# Nanobody swaps against desulfoferrodoxin

Target, desulfoferrodoxin from Erysipelotrichia: MRFYKCDICGNFVAMVEDSGVNPFCCGQKMTEVVANTQEEVATEKHIPVIEVKDNKAIITVGDVLHPMIKVHWIEWILLVTTEGNKRKVLSPNDAPVAEFALLPNEKVLSAYAYCNLHGLWKRDNN

Starting nanobody: QVQLVESGGGLVQPGRSLRLSCAASGYISSSWPMAWYRQAPGKQRELVASILSSGYKEYADSVKGRFTISRDNGKNTVYLQMNSLKPEDTAVYYCNVNAQIYWGQGTQVTVSS

Numbering runs sequentially along each chain, with no antibody scheme. All structures and outcomes here come from computation, not experiment.

The starting nanobody covers two patches of the target. CDR1 and the end of CDR3 meet target D7, I8, T31 and V33. CDR2, with help from the other loops and the framework, meets target V71, H72, L117 and H118. Each mutant is compared with its parent, the best design so far.

## P33→I + S50→Q + Q100→N + I101→H

Binder P33 rests on target L117, and I101 on target T31 and V33. Binder S50 and Q100 hydrogen-bond to target H118, with Q100 also bonding to N36. The mutant is predicted to bind more weakly. It has no reliable placement on the target, and the four swaps cannot be judged separately.

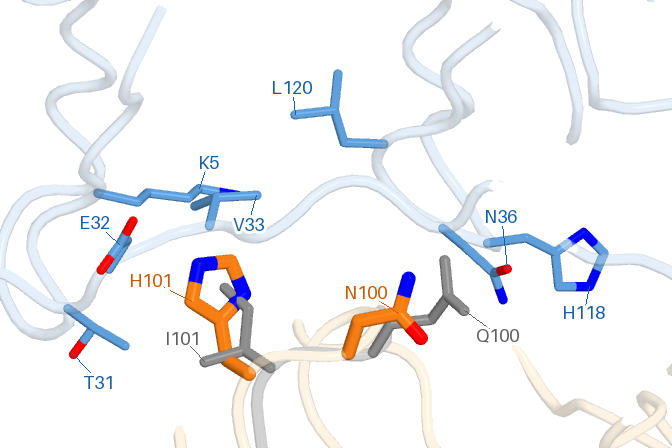
Q100→N and I101→H laid onto the parent's pose near target T31, N36 and H118, with old side chains gray, new ones orange and target residues blue. Throughout, dashed lines are the polar contacts of just the one model drawn; the text follows the consensus of the predictions, so the two can differ.

## Y56→W

In CDR2, Y56 lies against target V71, H72 and L117. With tryptophan, predicted binding weakens. The model cannot settle on a pose, perhaps because the double ring is too bulky here.

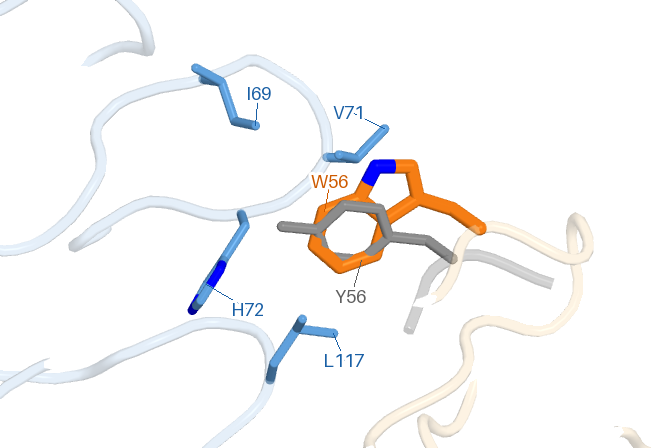
Y56→W beside target V71, H72 and L117.

## S54→D

S54, also in CDR2, has no consistent contact with the target. Aspartate is predicted to bind more weakly and leaves the pose uncertain. No lost side-chain contact explains this.

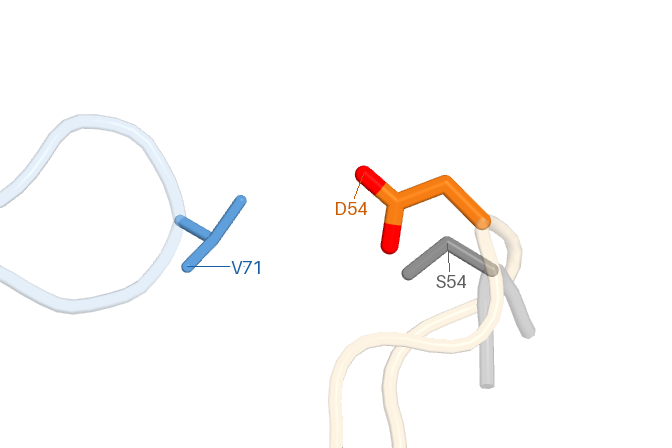
S54→D near target V71.

## W32→H

CDR1's W32 leans on target D7. Weaker binding is predicted for the histidine mutant. No dependable complex emerges; the smaller, more polar ring may cover too little surface.

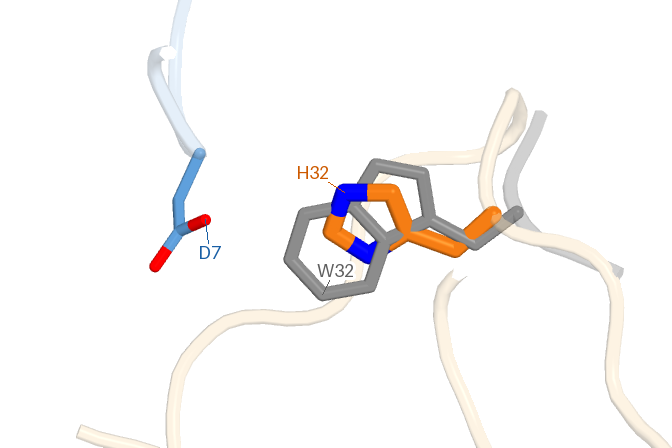
W32→H next to target D7.

## Y27→R + L52→I + Q100→N + Y102→H

Binder Y27 touches target D7 and I8, and L52 touches target V71 and L117. Binder Q100 hydrogen-bonds to target N36 and the H118 backbone, and Y102 to target D7 and T31. This mutant is predicted to bind more tightly and becomes the parent.

Binder R27 touches target I8 and bonds to Q28, while I52 keeps leucine's contacts. The shorter N100 gives up target N36 but holds the H118 backbone, and H102 retains the bond to target D7. Elsewhere, binder R45 and N98 gain bonds to target E40 and K5, respectively. The interface seems to resettle, and no single swap can take the credit.

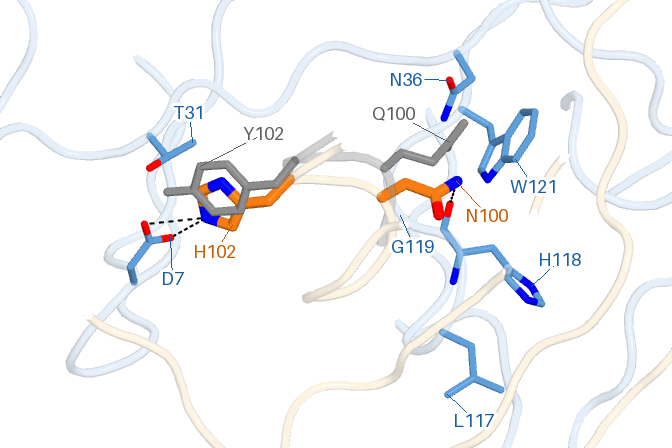
Q100→N and Y102→H among target D7, T31, N36 and H118.

## N100→L

Binder N100 sits against target H118 and hydrogen-bonds to its backbone. Leucine is predicted to bind far more weakly. The pose becomes unreliable, plausibly because leucine, although similar in size, has no polar group to make that bond.

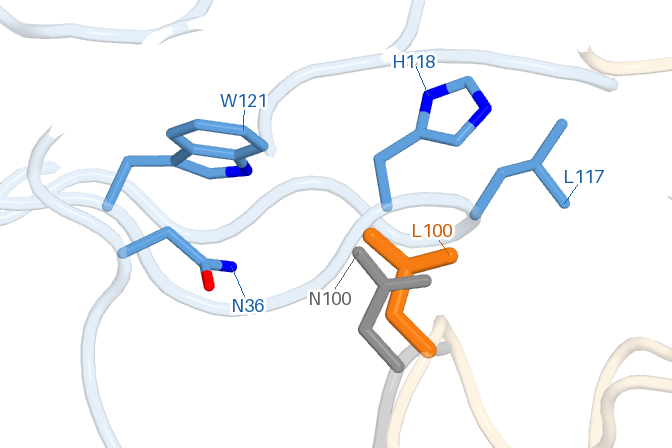
N100→L by target N36, L117 and H118.

## S50→R + I52→Q + Y56→G + N100→H

Binder S50 and N100 both bond to target H118. I52 covers target V71 and L117, and Y56 now covers target I69 and V71. Predicted binding falls sharply. No convincing pose remains, which may reflect stripping hydrophobic cover while crowding target H118.

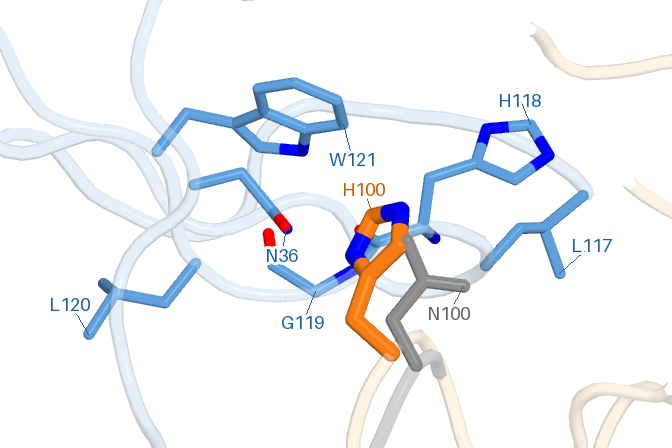
N100→H laid onto the parent's pose near target L117, H118 and G119.

## N100→Y

The swap again replaces the amide that bonds to the target's H118 backbone. The mutant is expected to bind much more weakly, and its placement is unresolved. Tyrosine can hydrogen-bond, but its hydroxyl probably lies too far out. Together with leucine, this suggests a need for both polarity and suitable reach.

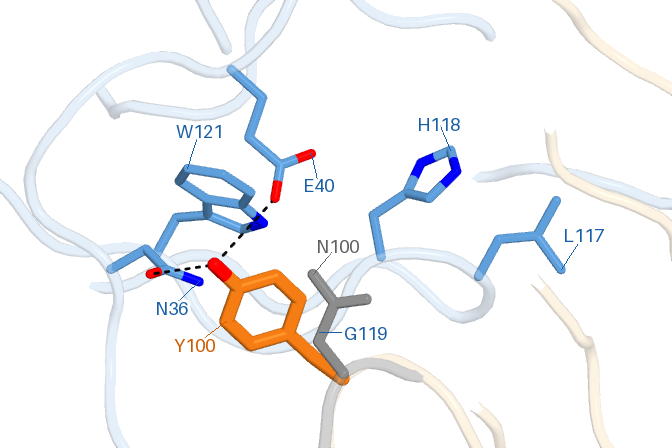
N100→Y near target N36, E40 and H118.

## S50→D

CDR2's S50 touches target H118 and hydrogen-bonds to it. Aspartate is predicted to bind more tightly and is carried forward. It bonds to the same histidine, so the gain probably lies in the quality of that bond: a carboxylate is a stronger acceptor than a hydroxyl.

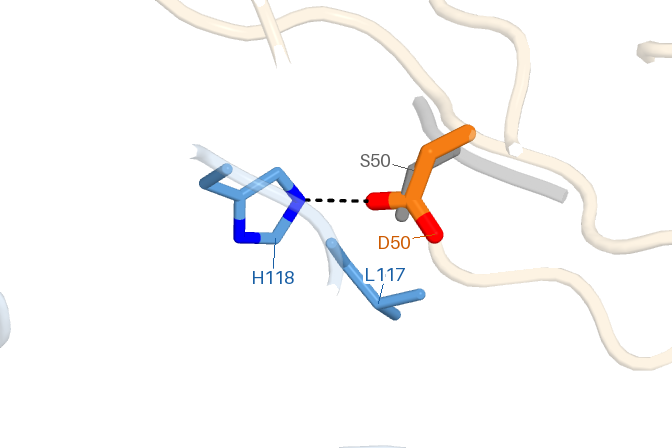
S50→D beside target L117 and H118.

## P33→L

P33 is CDR1's contact with target L117. The prediction for leucine is weaker binding. L33 still reaches that residue, and binder R27 gains bonds to target C26 and Q28. However, binder I52 loses target V71 and L117, and binder L47 loses target H118. The larger side chain may prop its neighbours away from the surface.

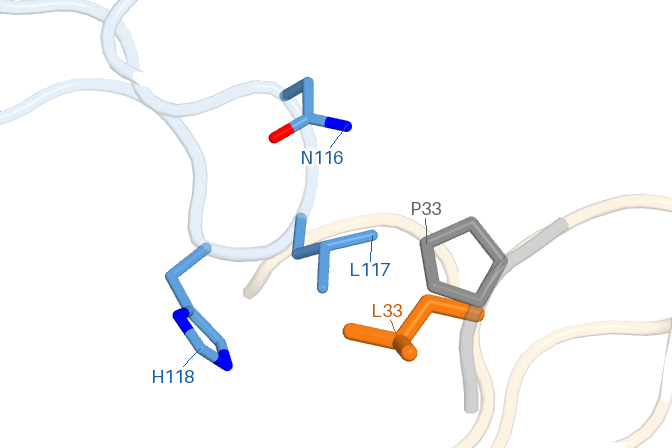
P33→L against target N116, L117 and H118.

## D50→S + I52→L + N100→G + H102→Y

Binder D50 and N100 bond to target H118, I52 covers target V71 and L117, and H102 bonds to target D7. Three swaps restore starting residues, while the fourth removes a side chain. The combination is predicted to bind far more weakly. It yields no trustworthy pose; weakening both links to target H118 is a possible, untested cause.

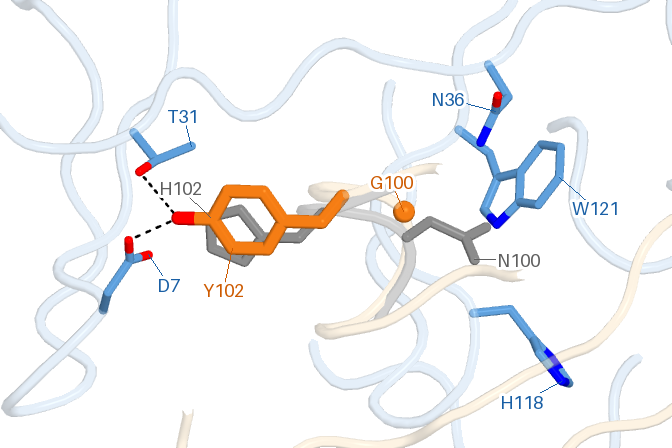
H102→Y and N100→G near target D7, T31 and H118.

## I101→T

In CDR3, I101 contacts target K5, T31 and V33. Threonine tightens predicted binding, giving a new parent. T101 touches only target T31, but CDR1's contacts shift: binder I28 meets target D7, and R27 leaves target I8 for closer engagement with Q28. A smaller, more polar residue may suit this partly charged patch and let CDR1 settle.

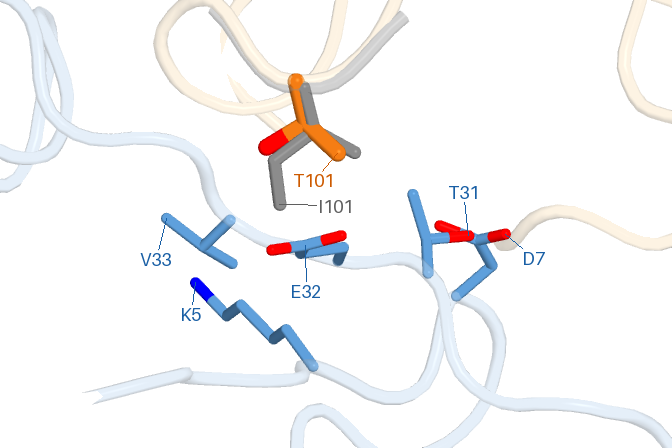
I101→T among target K5, T31 and V33.

## S29→F

Binder S29 touches target I8 and makes a backbone-to-backbone hydrogen bond with target D7. Phenylalanine is predicted to bind much more weakly. It keeps the I8 contact but loses the bond, while binder R27 and I28 lose contacts with target Q28 and D7. The ring probably pushes the loop out of position.

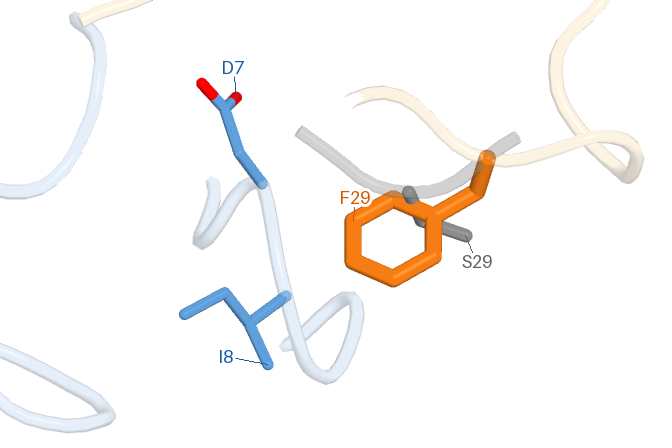
S29→F beside target D7 and I8.

## A99→Q

Binder A99 tucks against target L117 and H118. Glutamine brings a large drop in predicted binding. Q99 does form hydrogen bonds to target K5, Y114 and the N116 backbone. Yet it loses target H118, and CDR1 loses backbone bonds to target D7 and Q28. Making room for the longer side chain apparently costs more than the new bonds return.

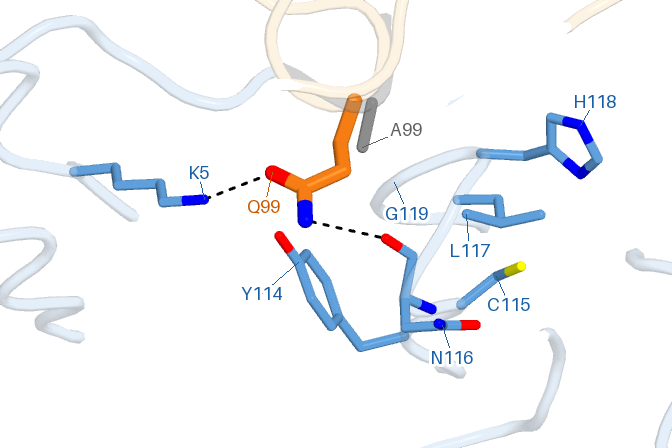
A99→Q among target K5, Y114, N116 and H118.

## R27→Q + S29→E + W32→F + A99→S

Binder R27 bonds to target C26 and Q28, and S29 to target D7. W32 now spans target K5, D7, C9 and G10 and bonds to the D7 backbone. Binder A99 rests on target L117 and H118. This mutant is predicted to bind far more weakly.

Binder Q27 touches only target I8. E29 keeps its backbone bond but brings a negative charge near target D7, and F32 lacks the ring NH to make tryptophan's bond. S99 trades alanine's packing for a bond to the target's N116 backbone. Any of these could contribute.

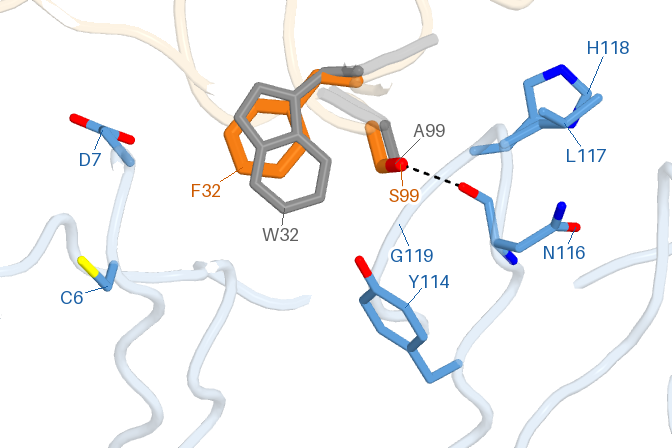
W32→F and A99→S near target D7, N116 and L117.

## R27→M + D50→I + Y56→I + E58→S

Binder R27 bonds to target C26 and Q28, D50 bonds to target H118, and Y56 touches target V71. Binder E58 bonds to target H72 but lies near the like-charged target E44. Much weaker binding is predicted, with no credible pose. Losing several polar links probably outweighs any relief of that repulsion.

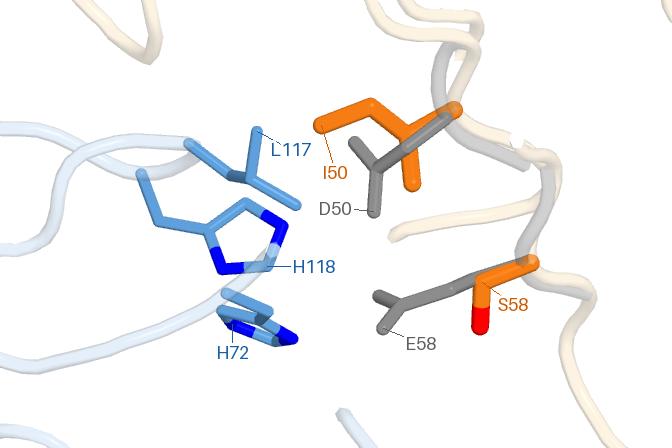
E58→S and D50→I laid onto the parent's pose near target H72, L117 and H118.

## The best design

The best design carries Y27→R + S50→D + L52→I + Q100→N + I101→T + Y102→H. It is predicted to bind far more tightly than the start, with a confidently modelled interface.

Sequence: QVQLVESGGGLVQPGRSLRLSCAASGRISSSWPMAWYRQAPGKQRELVADIISSGYKEYADSVKGRFTISRDNGKNTVYLQMNSLKPEDTAVYYCNVNANTHWGQGTQVTVSS

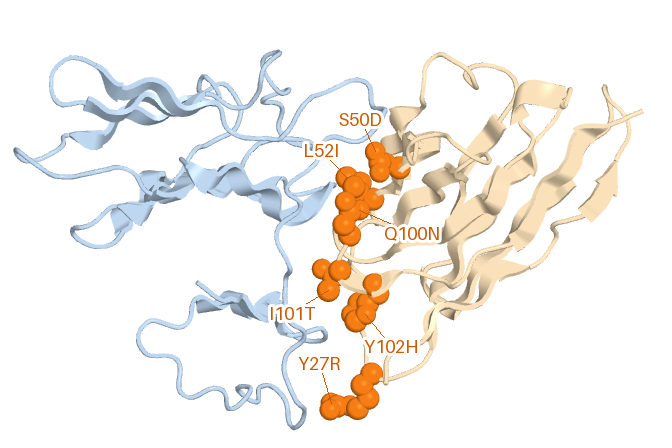
The whole final complex, with the target pale blue, the binder pale orange and side chains that differ from the start as orange spheres.

## What this target wants

The predictions favor short polar side chains around target H118: aspartate at binder position 50 for the ring, and asparagine at 100 for the backbone. Compact P33 and A99 suit the neighbouring target L117. Binder I52 and Y56 cover target V71, E58 bonds to target H72, and framework residues 44 to 47 hold the target's E39 to V41 stretch.

Around target D7, they favor a close-fitting CDR1, with small S29 and the broad ring of W32, alongside threonine at CDR3 position 101. Binder R27 and H102 add hydrogen bonds, although neither is tested alone.

They disfavor extra bulk at binder positions 29, 33, 56 and 99, leucine or tyrosine at 100, histidine at 32 and aspartate at 54. Above all, they disfavor adding local contacts at the expense of how the neighbouring loops sit on the target.